The target is a DUF3574 domain-containing protein, possibly a single domain of it.

Target sequence: MGNAMQQTQPWFGLSRPDGPSISTQQWRHFVDQVITPVFPNGLSIVEAKGQWLGNNGERLSENSRGLLLIYPASKEKSQAIDLIRTRYRQLFAQEAVMRIDRPVCVAF

Starting nanobody binder, numbered sequentially along the chain: QVQLQESGGGLVQAGGSLRLSCAASGNINSSYQLGWYRQAPGKEREFVAGIGRRVTLYADSVKGRFTISRDNAKNTVYLQMNSLKPEDTAVYYCAAGLAESPDDYWGQGTQVTVSS

Predicted complex (target, then binder):
Amino acid sequence: MGNAMQQTQPWFGLSRPDGPSISTQQWRHFVDQVITPVFPNGLSIVEAKGQWLGNNGERLSENSRGLLLIYPASKEKSQAIDLIRTRYRQLFAQEAVMRIDRPVCVAF
Amino acid sequence: QVQLQESGGGLVQAGGSLRLSCAASGNINSSYQLGWYRQAPGKEREFVAGIGRRVTLYADSVKGRFTISRDNAKNTVYLQMNSLKPEDTAVYYCAAGLAESPDDYWGQGTQVTVSS
């Protein structure tokens, strides 16, 4: 049994509605300038592709990035994660950054 | 609706200081996250600083030199910029939003020029 912690997974889409996809260089810059300062001791980044049907029945897909953030429960960390979500939406004209939260037990 | 108006930009020598202000009007409350972005000619817009209810964030490139603050009585957010470098030259934009809403509000920008 491990220590009780909070796990948060924000998910960042790499498509833009009116422009080219967010590049690897843009993503790395965002991580370095915005994400890493909040989680300097480390974080996990997951690469993914989502698929769904569009309104006209066409198959749509989008590359995305997820973060695995594990931390002792903290209002300050939770608000910092929400600031990261807002910054990404504003910088890259995104409608949303999904946020998944769950309690976890962590052992080393 | 939220309207944002930046002020305080101008020309300054390297090493100098400027204070930007962003006055917010309309239906804004403490849940809104406020922030500063900048865009230099030929470059993409980048994050500078953000402020929420309990937390501030800074881009690594400005940490220690810039300070964001908020005056709730005046619905105004500030960016104190110290130790300015030519690399800080850009149009600075104020923005407001919420993490759960796509509705973002932007100011028109204020020019900051740092001469060497």

All structures and binding effects described here are computed, and none is measured.

If the binder variant V55P+Y58S is tested, it is predicted to fall far behind the starting design, which serves as the reference. In the reference, Val55 in CDR2 packs against target Glu76, Gln79, Ala80 and Leu83, while binder Tyr58 only grazes target Gln33. The variant has no reliable bound pose. Proline may distort the loop at a close contact, but the two substitutions cannot be separated.

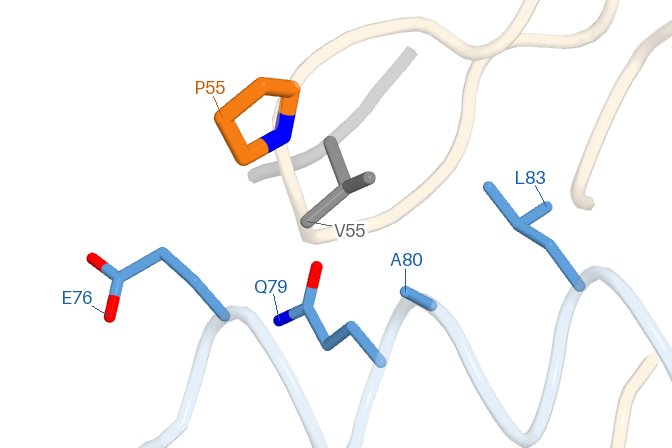
V55P overlaid on the reference pose, with the old side chain in gray, the new one in orange, and target Glu76, Gln79, Ala80 and Leu83 in blue. Only one of the repeated predictions is pictured each time, with dashes for its possible hydrogen bonds; the discussion ignores those that don't recur across predictions.

Under Q33K+Y58L, predicted affinity drops sharply. Binder Gln33 in CDR1 rests on target Leu83 and Thr86 and hydrogen bonds to the latter. Lysine would bring a positive charge near target Arg87, which may explain why no convincing complex forms, although the change at peripheral binder Tyr58 could contribute.

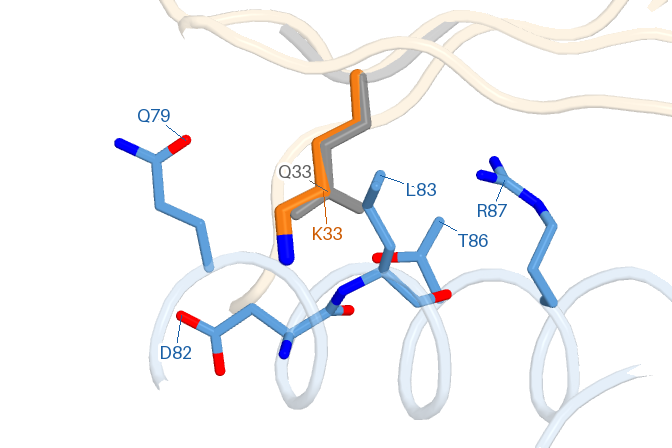
Q33K overlaid on the reference pose, near target Leu83, Thr86 and Arg87.

Q33Y+G52L+R54S+A99L is expected to weaken binding greatly. In the reference, binder Arg54 forms a salt bridge with target Glu76, and binder Ala99 in CDR3 lies against target Asp82 and Arg85. The variant removes that positive charge and adds bulk at binder positions 33, 52 and 99. Its placement is uncertain, and no single cause can be assigned.

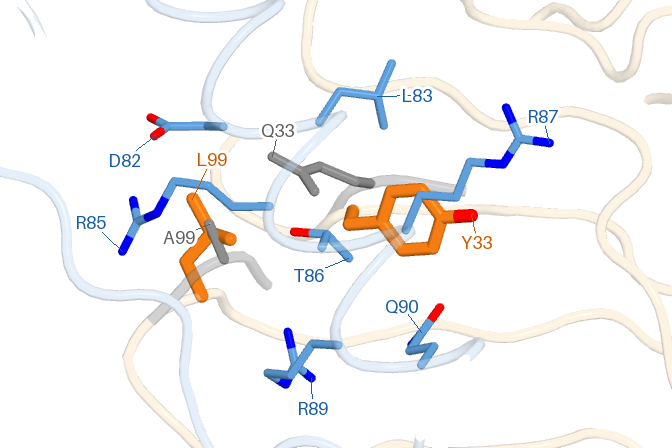
Q33Y and A99L with target Asp82, Leu83, Arg85, Thr86 and Arg87.

In variant Q33E, predicted target binding is enhanced. Binder Glu33 keeps the packing on target Leu83 and Thr86 and the hydrogen bond to Thr86. Elsewhere, binder Asp60 and Ser61 gain contacts with the target's own Gln33. Glutamate has nearly the shape of glutamine, and its charge plausibly suits the neighborhood of target Arg87, although no salt bridge appears in this model. The variant becomes the reference.

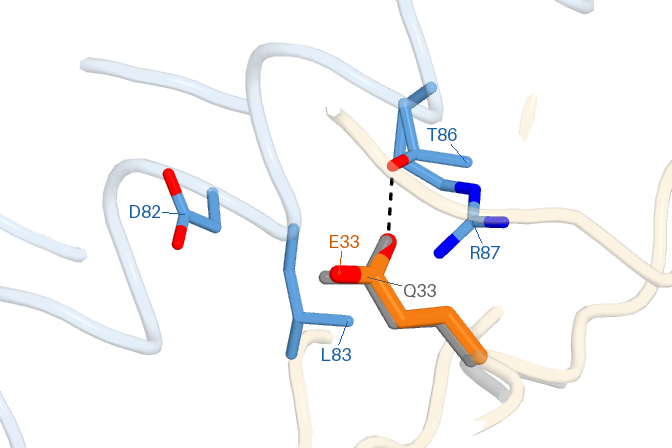
Q33E with target Asp82, Leu83, Thr86 and Arg87.

Relative to the reference, R54G is predicted to bind about equally well. Binder Arg54 here packs on target Lys75 and Gln79, placing like charges close together. Glycine makes no stable contact, and backbone hydrogen bonds from CDR2 to target Gln79 disappear, while binder Leu57 gains packing on target Val38. Relief of repulsion may offset the losses. The reference is retained.

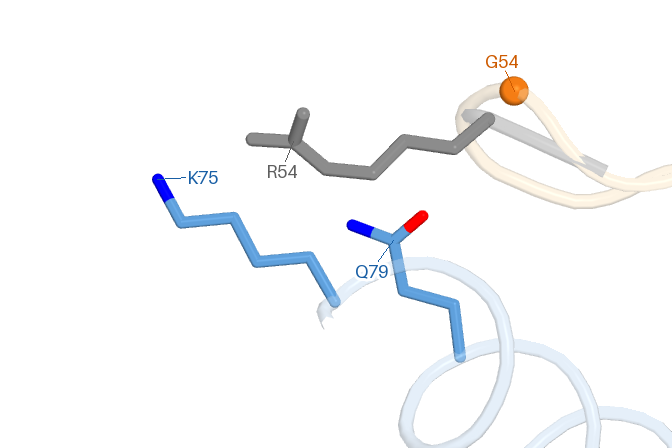
R54G with target Lys75 and Gln79.

The computed effect of L98P on binding is strongly unfavorable. Binder Leu98 in CDR3 engages target Arg89 through a backbone hydrogen bond, and the variant has no dependable pose. Proline lacks an amide hydrogen and restricts backbone angles, so it probably disturbs the loop shape that this contact requires.

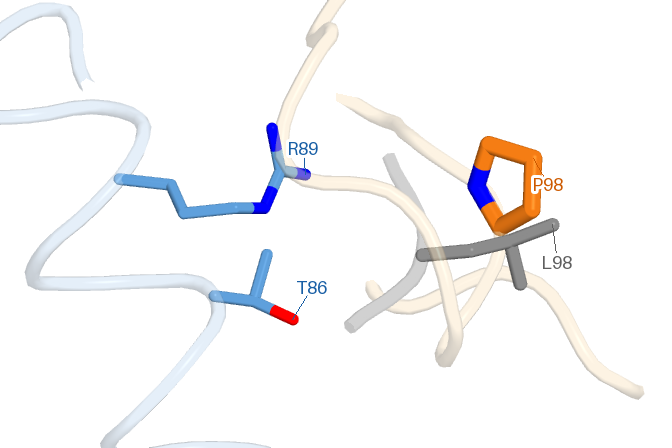
L98P overlaid on the reference pose, beside target Thr86 and Arg89.

If tested, E33M+A99Y is expected to trail the reference by a wide margin. Methionine cannot reproduce the hydrogen bond from binder Glu33 to target Thr86, and tyrosine puts a large ring where binder Ala99 meets target Asp82 and Arg85. Either could account for the lack of a well-defined complex.

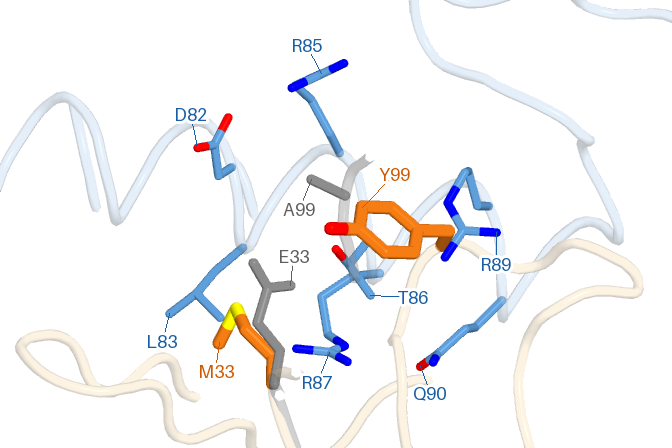
A99Y and E33M overlaid on the reference pose, with target Asp82, Leu83, Arg85, Thr86 and Arg87.

Under I51F+A99I, modelled affinity falls steeply. Binder Ile51 in CDR2 has only marginal contact with target Leu83, whereas binder Ala99 sits close enough to the helix for a backbone hydrogen bond to target Thr86. No reliable pose emerges. A branched side chain may crowd position 99, or phenylalanine may disturb the packing beneath CDR2.

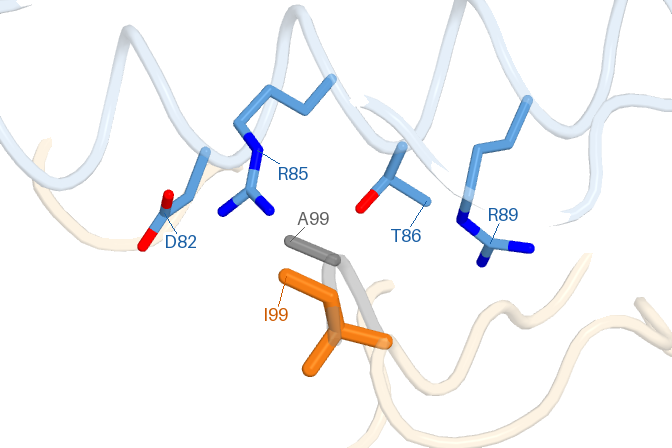
A99I overlaid on the reference pose, with target Asp82, Arg85, Thr86 and Arg89.

E33M alone is expected to weaken binding severely. The binder, whose Glu33 contacts target Leu83 and Thr86, can no longer be placed with confidence. Because methionine is similar in length, the loss of polarity and charge is the likely cause. This substitution is enough to explain the result for E33M+A99Y, which therefore says little about tyrosine at position 99.

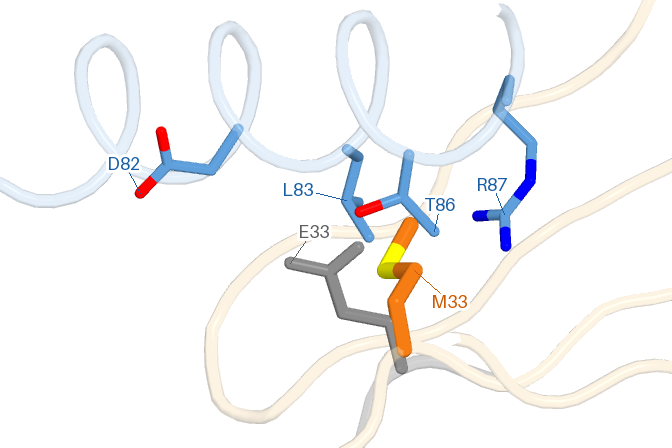
E33M overlaid on the reference pose, with target Leu83, Thr86 and Arg87.

In variant V55A+L57M+E100N+P102I, predicted binding is greatly diminished. In the reference, binder Val55 and Leu57 cover target Ala80, Leu83 and Ile84, binder Glu100 pairs with target Arg85, and binder Pro102 packs on target Glu95. The variant yields no trustworthy pose. Reduced packing at position 55 and lost charge at position 100 are plausible causes, but neither is isolated.

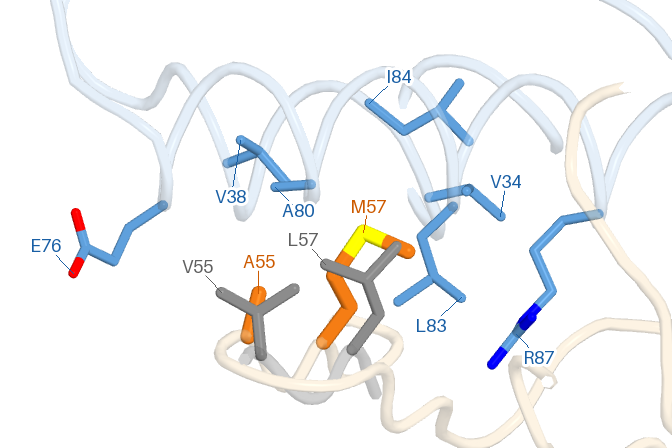
L57M and V55A with target Val34, Glu76, Ala80, Leu83 and Ile84.

Relative to the reference, L34E+G97K+A99H+S101Y is predicted to bind much worse. Binder Leu34 and Gly97 hardly reach the target, while binder Ala99 and Ser101 form backbone hydrogen bonds to target Thr86 and Arg89, respectively. The bound arrangement becomes uncertain. Larger side chains may crowd CDR3, and a charge at the normally inward-facing binder position 34 may destabilize the fold.

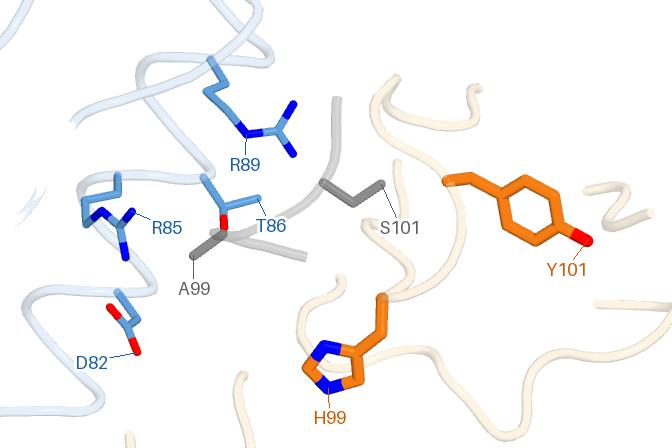
A99H and S101Y overlaid on the reference pose, with target Asp82, Arg85, Thr86 and Arg89.

For E33Q+V55P+T56H+P102G, the computed effect is strongly unfavorable. The variant reverses the earlier gain at binder position 33, alters binder Val55 and Thr56 beside target Leu83, and removes the proline that rests on target Glu95. No convincing complex forms. Glutamine is tolerated in the starting design, so the reversion alone is unlikely to explain this.

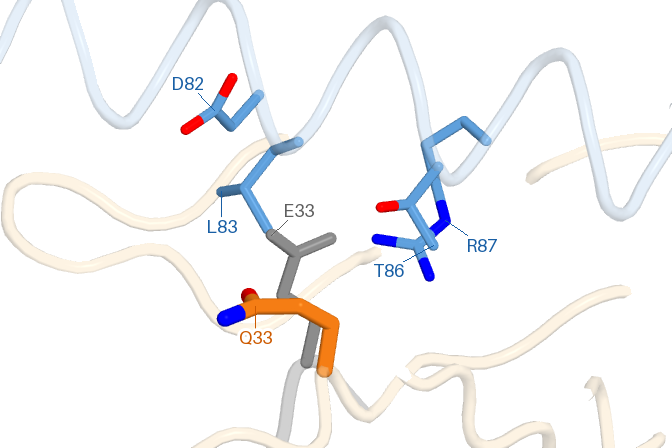
E33Q overlaid on the reference pose, with target Leu83, Thr86 and Arg87.

If E33D+G50D+A59G+P102S is tested, it is predicted to finish far below the reference. Aspartate keeps the charge of binder Glu33 but has less reach toward target Thr86. Another aspartate replaces binder Gly50, close to target Leu83 and Arg87, where there may be little room. With binder Ala59 and Pro102 also changed and no dependable pose, the cause remains open.

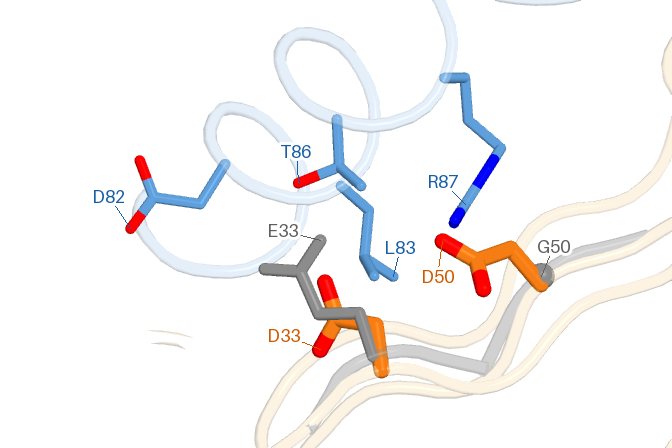
E33D and G50D overlaid on the reference pose, with target Asp82, Leu83, Thr86 and Arg87.

Under L34W+R54M+S101Q+D104T, predicted affinity declines sharply. Binder Asp104 in CDR3 forms a salt bridge with target Arg89 and a hydrogen bond with target Gln90, and threonine cannot supply the charge. The variant has no settled pose. Since binder Arg54 appears dispensable, the loss of Asp104 or the added bulk at binder positions 34 and 101 is a likelier cause.

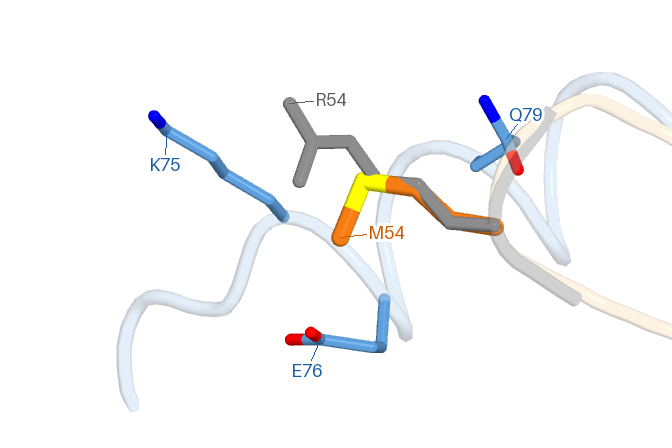
R54M overlaid on the reference pose, with target Lys75, Glu76 and Gln79.

G52I+R54G+A96N+D104S is expected to reduce binding greatly. The acid facing target Arg89 is again removed, binder Ala96 changes where its backbone bonds to target Gln90, and isoleucine enters beside target Gln79 and Leu83. The complex is poorly defined. R54G is neutral alone, which points to the other substitutions or to their combination.

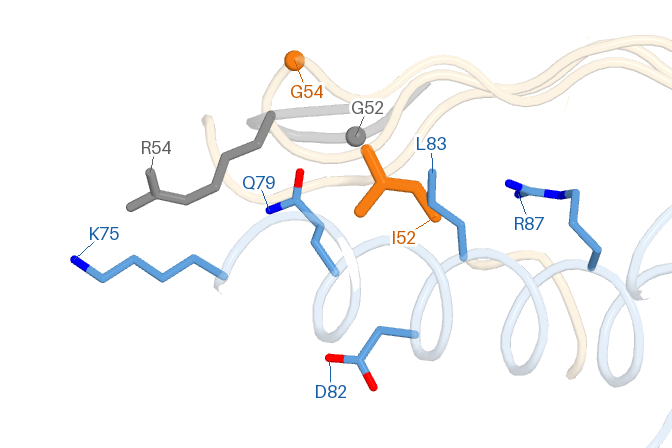
R54G and G52I overlaid on the reference pose, with target Lys75, Gln79 and Leu83.

In variant G52L+E100D, modelled binding is enhanced. Binder Leu52 packs on target Gln79 and Leu83, which glycine only brushes. Binder Asp100 keeps the salt bridge to target Arg85 without the close approach of Glu100 to the like-charged target Asp82. Binder Glu33 also gains a salt bridge to target Arg87, and binder Arg54 loses contact with target Lys75. Better packing and charge matching may both contribute, and the earlier unfavorable variant containing G52L evidently does not rule out leucine here. Both substitutions enter the reference.

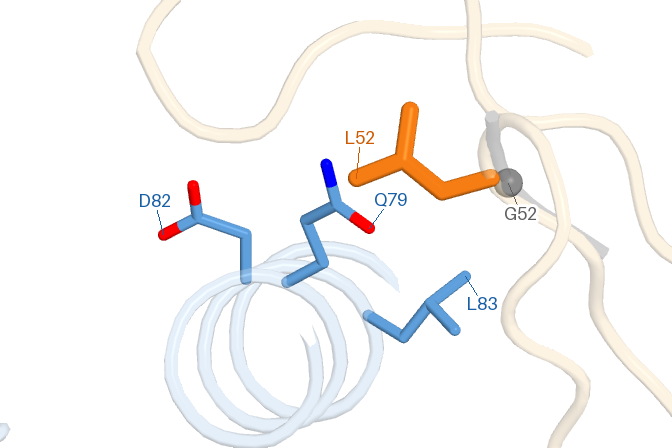
G52L with target Gln79, Asp82 and Leu83.

Relative to this reference, R53I+V55S is predicted to bind much worse. Binder Arg53 barely reaches target Gln79, and isoleucine makes no lasting contact. Binder Ser55 only skims target Glu76, Gln79, Ala80 and Leu83, where valine packs closely. Binder Leu57 also loses target Leu83, and binder Tyr37 loses target Arg87. The pattern suggests that a small polar residue at position 55 loosens the hydrophobic patch, although R53I may share responsibility.

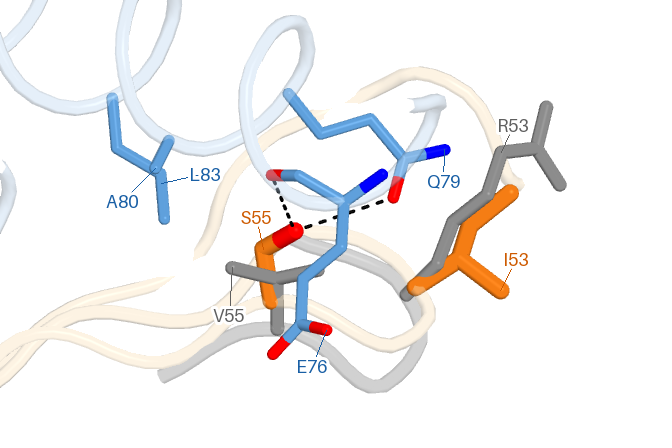
V55S and R53I with target Glu76, Gln79, Ala80 and Leu83.

The computed effect of L57M+A99P is unfavorable. Binder Met57 packs on target Leu83 and Ile84 as leucine does. Binder Pro99 still touches target Asp82 and Arg85 but lacks the backbone hydrogen bond to target Thr86, consistent with proline's missing amide hydrogen. Contacts from binder Tyr37 to target Arg87 and from binder Asp60 to target Gln33 are also lost. The local changes implicate proline more than methionine, without proving it.

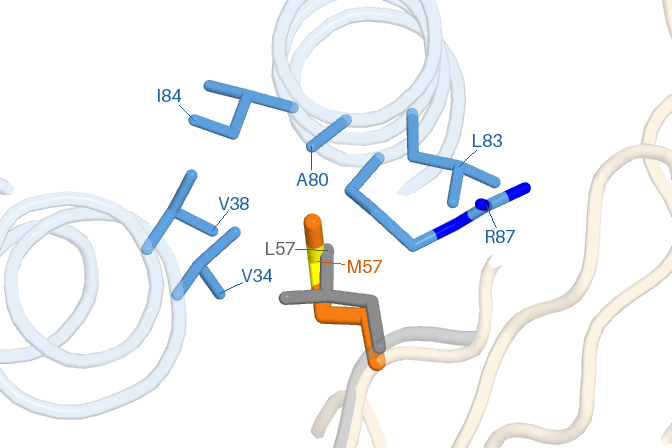
L57M with target Val34, Leu83, Ile84 and Arg87.

If tested, R53G+L57M+A95V+G97A is expected to come out ahead of the reference. Binder Met57 now extends beyond target Leu83 and Ile84 to Val34 and Arg87. Binder Gly53, Val95 and Ala97 touch the target only lightly, so any benefit from them may lie in loop shape. Binder Glu33 loses its contacts with target Thr86, and binder Tyr37 loses its hydrogen bond to target Arg87. The broader packing of methionine may outweigh these losses, but no substitution is isolated. All four are kept.

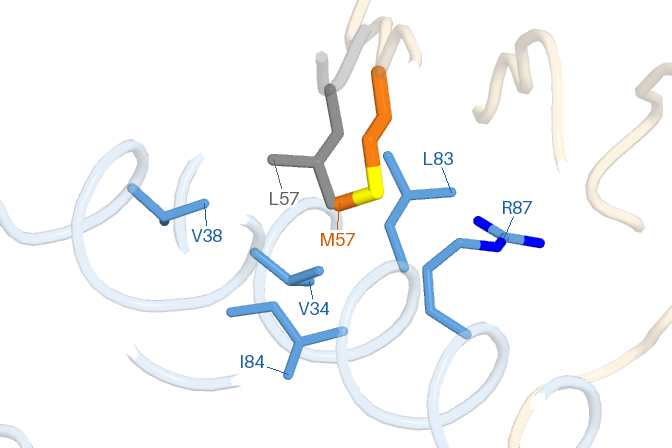
L57M with target Val34, Val38, Leu83, Ile84 and Arg87.

This last variant, Q33E+G52L+R53G+L57M+A95V+G97A+E100D relative to the start, is the best overall. It has a confidently modelled interface and is predicted to bind far better than the starting design.

Final sequence: QVQLQESGGGLVQAGGSLRLSCAASGNINSSYELGWYRQAPGKEREFVAGILGRVTMYADSVKGRFTISRDNAKNTVYLQMNSLKPEDTAVYYCVAALADSPDDYWGQGTQVTVSS

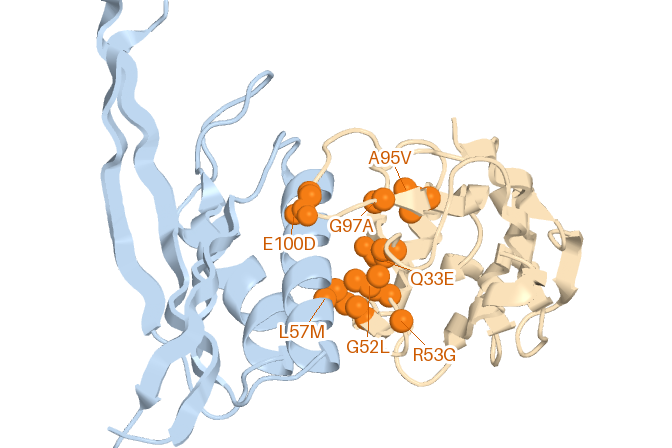
The final complex, with the target in pale blue, the binder in pale orange, and side chains that differ from the start as orange spheres.

The predictions favor a binder that covers the hydrophobic patch around target Leu83 and presents acids to the nearby arginines. Medium-sized nonpolar side chains suit the patch: binder Leu52 and Val55 lie over target Gln79 and Leu83, and binder Met57 reaches target Val34 and Ile84. Binder Glu33, Asp100 and Asp104 pair with target Arg87, Arg85 and Arg89, respectively. Of these choices, only Glu33 is shown to help as a single substitution. The binder framework adds aromatic contacts, with Tyr37 on target Gln90 and Phe47 on target Arg87. CDR3 appears to need a small residue at position 99 and a backbone that lets Leu98 and Ser101 hydrogen bond to target Arg89, with binder Pro102 resting on target Glu95. Binder Arg54 pairs with target Glu76 in the final model but is replaceable in an earlier reference.

The clearest predicted liabilities in the binder are methionine at position 33 and proline at position 98, each strongly unfavorable alone. Combined variants also argue, less firmly, against lysine at 33, proline or a smaller residue at 55, bulk or proline at 99, and removal of the acid at 100 or 104.